Shaping a nanobody against a transcription-repair coupling factor

Target sequence: MELKNSFVHHVYFWLKNPESKEDLQKLVEGLQVLSVVKEIKAFHIGKPAPTNREVIDSSYAVSWLNVFETEEDERIYQSHPLHLKFIADYSMLWQKVIVYDSLQF

Starting nanobody sequence: QVQLQESGGGLVQAGGSLRLSCAASAALDRNFIMGWYRQAPGKERAAAAAANYDGTTVAADSVKGRFTISRDNAKNTVYLQMNSLKPEDTAVYYCAATGLGGRYFLYWGQGTQVTVSS

Modelled complex:
């Protein structure tokens, strides 16, 4: 099924302590709480898949995929108190974040 | 680079109040979150309260109703009003500014000691 009339917000996190299973679990738990924001139409919390081709970047710790109906819904998510709390409580766990935002053609 | 300078820490009796201030050395744009973090002896640093540029705030459950964060964007300053202080609030309090742009940036102050005596 094709995602239609959607804004995709996809975030990759790299941990300061990439070997810490405790820090990984904390980040995932924080994302699970964040995932209840009603504007999120669909989401996926993932780890690098066991795939190995030259074009695959598997160096991240967590993949956070969000689907919004509109750009406005994503802006509401960004300013949401739960989003603020997620950043406040968990941002010290990661060293790097990369965000890919995309619209349907 | 942004430098953060805390002030207002000290010794206070249980039930008392303190107000912490944190001034940034340069203007922080709309993509910065400012907050107060604390680290008690033997504990990890944890967020006490945080504020968006637009005035939205959050606080840790352990301080809700007692601590109020406020942010003055014109002065690049964030405040923490701490009321009904308890001995368990004893910690080093750190101001922080977190950038949400395409790259993650985290700035910390040097910390100010808050000690709550019984």

The target was a transcription-repair coupling factor from Chitinophagaceae, possibly a single domain of it. The site was largely helical, with nonpolar P81, L84, I87, A88 and M92 interspersed with K85 and S91. Beside these lay the target's loop residue W94 and strand residues Q95 to V97, while another helix contributed E22 and K26. The binder was a 118-residue nanobody, numbered sequentially along its chain, with three variable loops (CDR1 to CDR3) on a supporting framework. All structures were computer models, and all effects on binding were predicted from them rather than measured.

The first variant combined V58->L in CDR2 with Y104->N in CDR3, and was predicted to impair binding relative to the starting design. Valine had touched target P81, L84 and K85, whereas leucine missed P81. Asparagine gave up the tyrosine's contact with target W94. Binder F105 took over that ring and binder G102 formed a backbone hydrogen bond with target V97, apparently without making up the loss. The starting design was kept.

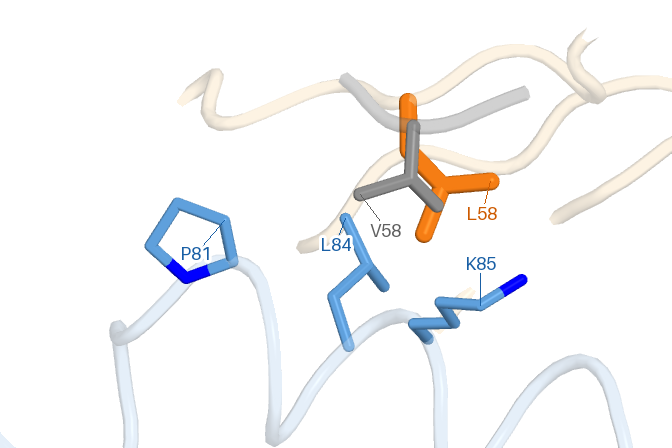
V58->L beside target P81, L84 and K85, with the old side chain gray, the new one orange and target residues blue. In every panel, a dashed line is a polar contact in that particular model; the discussion ignores those that don't recur across predictions.

With A50->I in CDR2, computed binding went down sharply. The alanine's methyl group had rested against target L84, and the isoleucine variant could not be placed reliably on the target. A branched side chain probably needed more room than this position offered.

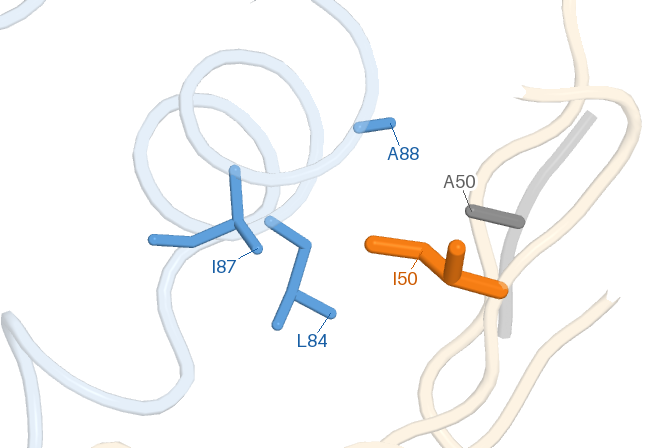
A50->I with target L84, I87 and A88.

T98->H in CDR3 left predicted affinity about the same. Threonine had only grazed target I87 and S91, while histidine lay against I87 and hydrogen-bonded to S91. Binder R45 also reached target M92, but binder L100 lost I87, so gains and losses may have cancelled. The change was not kept.

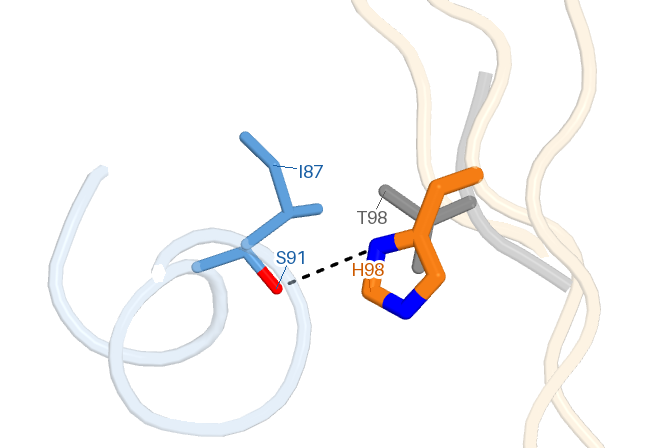
T98->H with target I87 and S91.

Together, N52->M and A59->Y in CDR2 and Y104->H in CDR3 were expected to hurt binding severely. The original residues had, respectively, met target L84, brushed K85 and leaned on W94. No dependable model of the new complex emerged, so the damage could not be traced to any one change.

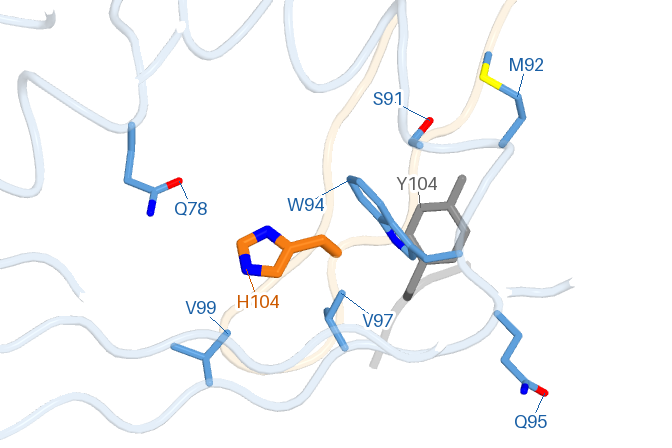
Y104->H amid target residues including S91, M92, W94 and V97.

The CDR3 pair T98->I and Y104->E was predicted to improve binding. Isoleucine turned a marginal contact with target I87 into a firm one, a natural match between two branched hydrocarbon side chains. Glutamate lost the tyrosine's contact with target W94 and found no lasting partner. The isoleucine therefore seemed the likelier source of the gain, although neither change was tested alone. Both were carried forward in the best design so far.

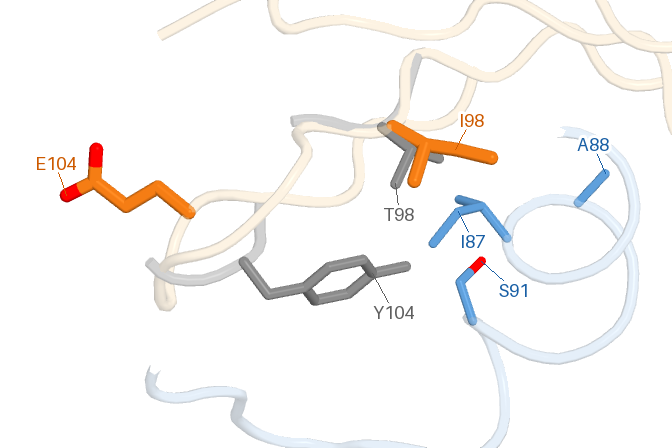
Y104->E and T98->I with target I87, A88 and S91, the old binder superposed on the new pose.

Predicted affinity was lower for a variant carrying I33->M in CDR1, T56->M in CDR2 and L100->W in CDR3. M33 kept target L84 and I87, but M56 left P81 and only skimmed S79 and L84. W100 held I87 and added target H83. Meanwhile, binder A50 lost target L84 and binder I98 lost I87, suggesting that the larger side chains had disturbed the close fit of their neighbors.

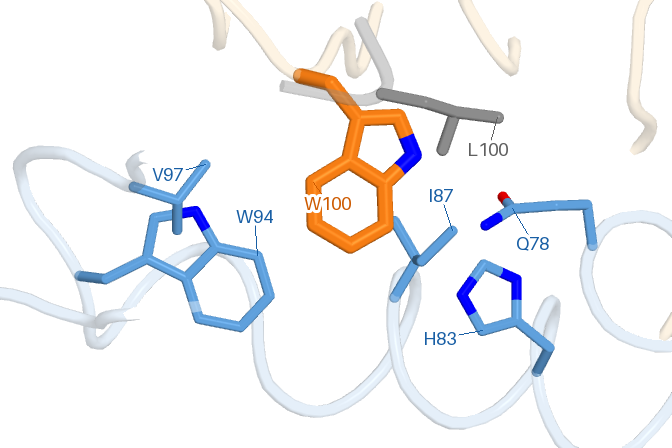
L100->W near target H83, I87 and W94.

V58->Y alone made computed binding go down. Tyrosine retained target L84 and K85 and reached A88, but lost P81, as leucine had at this position. The compact valine apparently fitted this stretch of helix better than a longer side chain did.

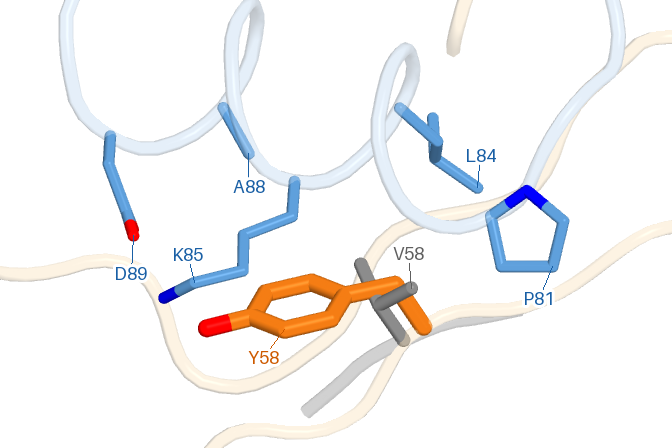
V58->Y with target P81, L84, K85 and A88.

F105->E in CDR3 had little effect on predicted binding and was not adopted. In the best design so far, the phenylalanine lay against target W94, whereas glutamate made no persistent contact. That particular meeting of rings seemed to contribute little.

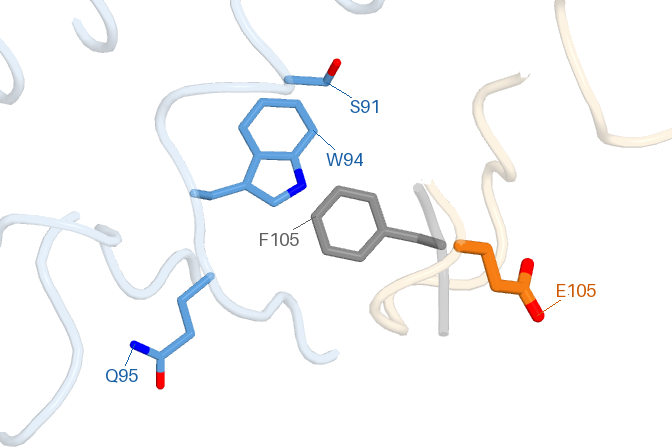
F105->E with target S91, W94 and Q95.

At the neighboring position, E104->F was expected to help binding. The glutamate had had no regular partner, but phenylalanine settled against target S91 and W94. Its nonpolar ring could cover part of the tryptophan without the cost of stripping water from a charged group, a plausible reason for the gain. This variant became the best design so far.

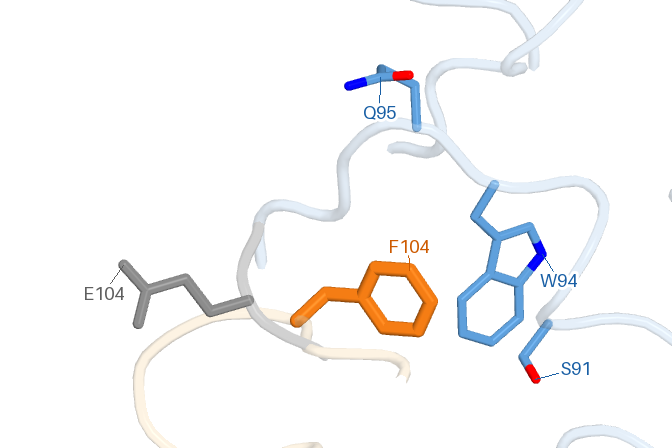
E104->F with target S91, W94 and Q95, the old binder superposed on the new pose.

With R30->E and I33->V in CDR1 and G99->L in CDR3, computed binding went up. Valine touched target L84 and I87 just as isoleucine had, and positions 30 and 99 made no sustained contact before or after. The contacts did not explain the gain, though altered charge or loop shape might have contributed. All three changes were carried forward, and in the resulting model binder F104 also reached target V97.

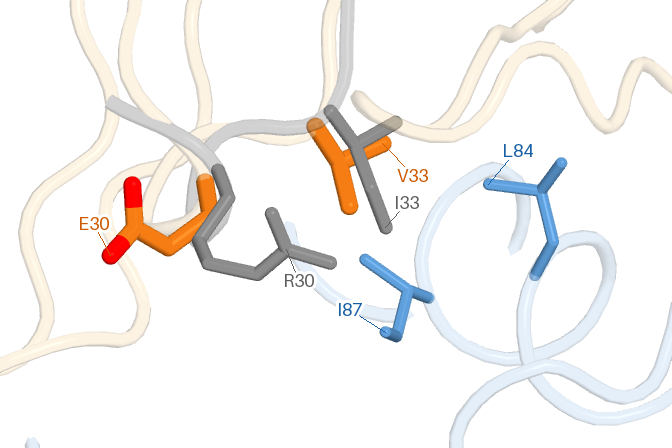
I33->V and R30->E with target L84 and I87.

The CDR2 changes D54->L and T56->I were predicted to impair binding. Position 54 still only brushed target S79, and position 56 still rested on P81, so the contacts offered no clear cause. Two polar side chains had become hydrophobic without gaining a partner, which may have been unfavorable at the rim of the site.

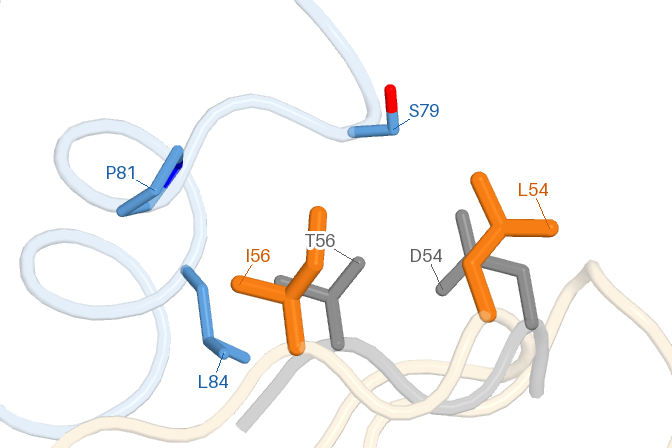
T56->I and D54->L with target S79, P81 and L84.

Computed binding held roughly steady with F104->T and L106->H in CDR3. The phenylalanine's contacts with target S91, W94 and V97 gave way to hydrogen bonds, one to W94 and one between backbones with Q95. H106 kept the leucine's contact with target M92 and hydrogen-bonded to S91, while binder G102 and R103 bonded to target V97 and Q95, respectively.

In exchange, binder Y37 no longer nestled against target A88, and binder E44 lost both its salt bridge with target K26 and its unfavorable closeness to E22. A more polar CDR3 thus seemed a workable alternative, but it brought no net gain and was not kept.

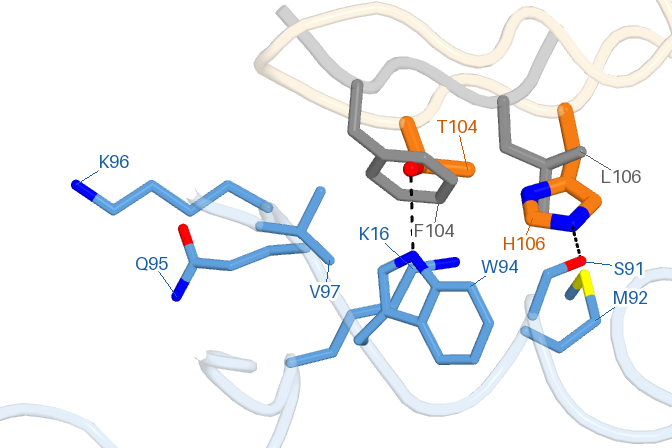
F104->T and L106->H with target S91, M92, W94, Q95 and V97.

F104->Y made predicted affinity far lower. Phenylalanine had sat against target S91, W94 and V97, and with one added hydroxyl the model no longer found a trustworthy binding arrangement. That group may have been hard to accommodate there. Tyrosine had occupied this position in the starting design, however, so any such intolerance presumably depended on the other changes made since.

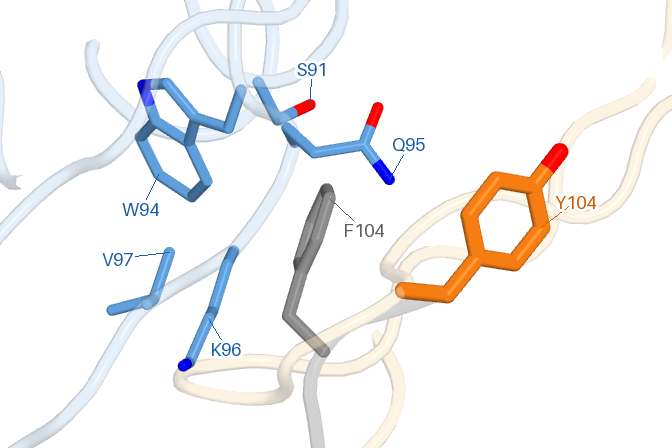
F104->Y, superposed on the earlier pose, with target S91, W94 and V97.

A50->Y, D54->S and T57->L, all in CDR2, were together expected to hurt binding greatly. Alanine had been in close contact with target L84, while D54 and T57 had only grazed S79 and L84, respectively. The variant's placement was too uncertain to interpret. Crowding at position 50 was a reasonable suspect, since isoleucine alone had fared similarly there.

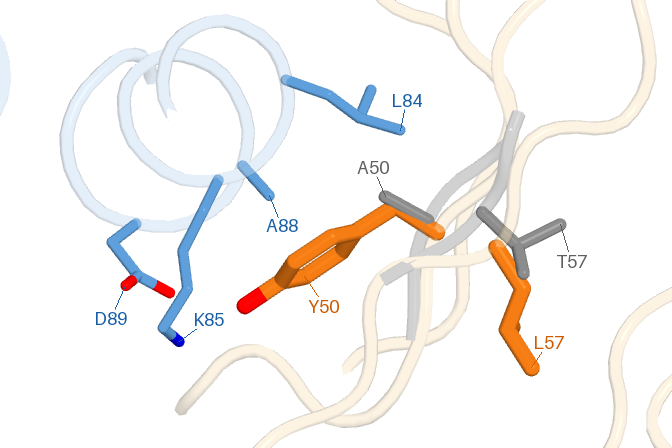
A50->Y and T57->L, superposed on the earlier pose, with target L84, K85 and A88.

Computed binding went down steeply with N52->Q in CDR2 and I98->L in CDR3. The original side chains had met target L84 and I87, respectively, and no reliable complex was obtained after the changes. Both look conservative, but glutamine is longer than asparagine and leucine branches farther from the backbone than isoleucine. Either difference could have spoiled a snug fit.

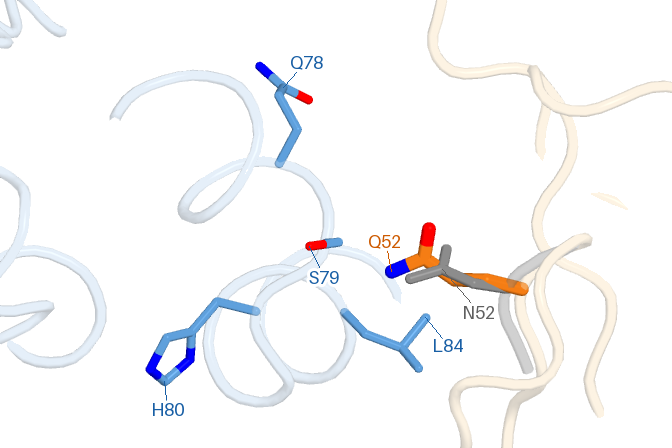
N52->Q, superposed on the earlier pose, with target Q78, S79, H80 and L84.

For T57->F in CDR2, predicted affinity was essentially unchanged. The ring, like the threonine, made only glancing contact with target L84, so its extra surface went unused. Binder T56 lost target P81 at little apparent cost. The threonine was retained.

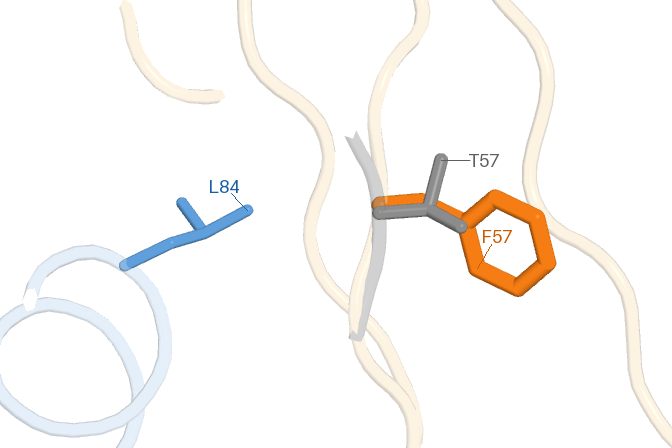
T57->F with target L84.

A variant with D54->G in CDR2 and I98->F and L106->G in CDR3 was predicted to impair binding badly. G54 lost a faint contact with target S79. F98 only skimmed target I87, S91 and M92 where isoleucine had pressed against I87, and G106 had no side chain to cover M92. Binder R45 reached M92 and binder E44 moved away from target E22, but the weakening of two hydrophobic contacts probably outweighed this.

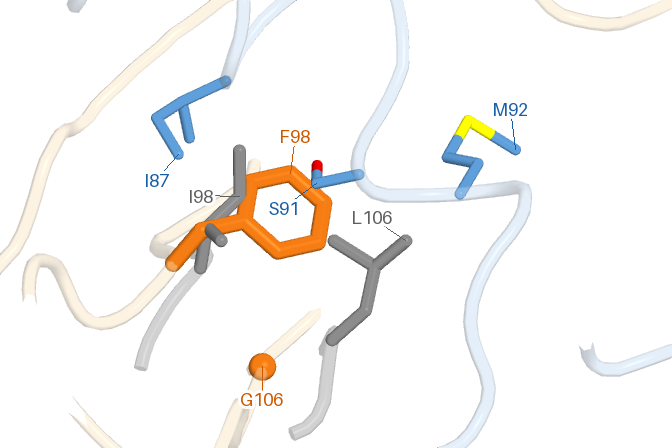
I98->F and L106->G with target I87, S91 and M92.

A51->M in CDR2 made no appreciable difference to computed binding and was not kept. Both residues were only just within reach of target L84, suggesting that the longer side chain did not point into the interface.

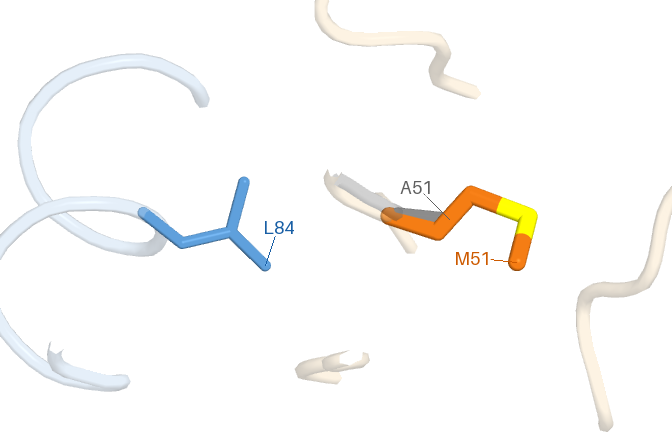
A51->M with target L84.

Predicted affinity was lower with A50->G and A59->Q in CDR2 and F104->W in CDR3. Without the alanine's methyl group, position 50 only brushed target S79 and L84. Position 59 traded a slight contact with target K85 for one with P81, and tryptophan kept target W94 and V97 but lost S91. The nanobody also sat differently on the target, which made the individual effects hard to separate.

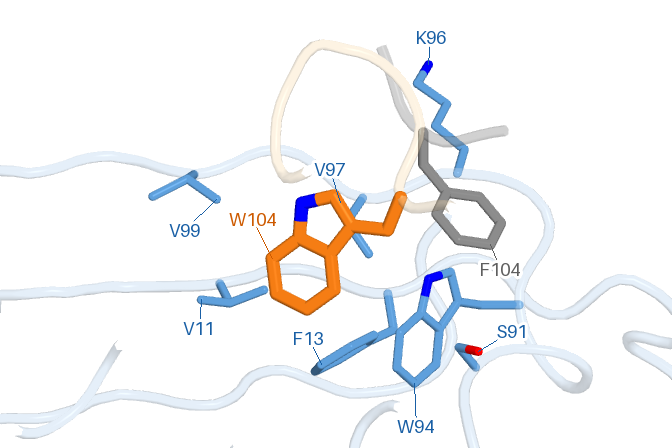
F104->W among target residues including F13, S91, W94 and V97.

The best design overall was therefore the one reached with R30->E, I33->V and G99->L, which also carried T98->I and Y104->F relative to the start. Its predicted binding was far better than that of the starting nanobody, and its interface was modelled with confidence.

Final nanobody sequence: QVQLQESGGGLVQAGGSLRLSCAASAALDENFVMGWYRQAPGKERAAAAAANYDGTTVAADSVKGRFTISRDNAKNTVYLQMNSLKPEDTAVYYCAAILLGGRFFLYWGQGTQVTVSS

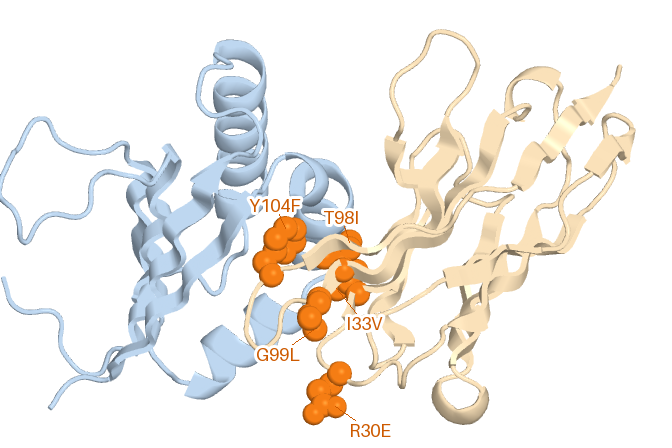
The whole final complex, with the target pale blue, the binder pale orange and side chains that differ from the start as orange spheres.

The predictions favored a close, mostly nonpolar fit along the target's helix. Target L84 was surrounded by binder V33, A50, N52 and V58, and target I87 by binder V33, I98 and L100. Binder T56 and V58 covered target P81, with V58 also meeting K85. Alanine was preferred at binder position 50 and valine at 58. The branched isoleucine suited position 98, although it was introduced only alongside another change.

Farther along, target A88 met binder A47 and Y37, the latter hydrogen-bonding to its backbone, and target M92 was covered by binder Y37, L106 and W108. Binder E44 formed a salt bridge with target K26 despite lying near E22. These framework residues were never varied, so their importance rested on modelled contacts alone. Against target S91, W94 and V97, the predictions favored phenylalanine at binder position 104, though threonine there, paired with histidine at 106, did about as well through hydrogen bonds.

The predictions argued against extra bulk at binder positions 50 and 58, and against tyrosine at 104 in the final setting. Less certainly, because the changes came in groups, they disfavored lengthening N52, replacing I98 with leucine or phenylalanine, removing the side chain of L106, and making positions 54 and 56 hydrophobic. Enlarging the peripheral residues 51 and 57 brought no predicted benefit. On this target, well-fitted side chains were favored over merely larger ones.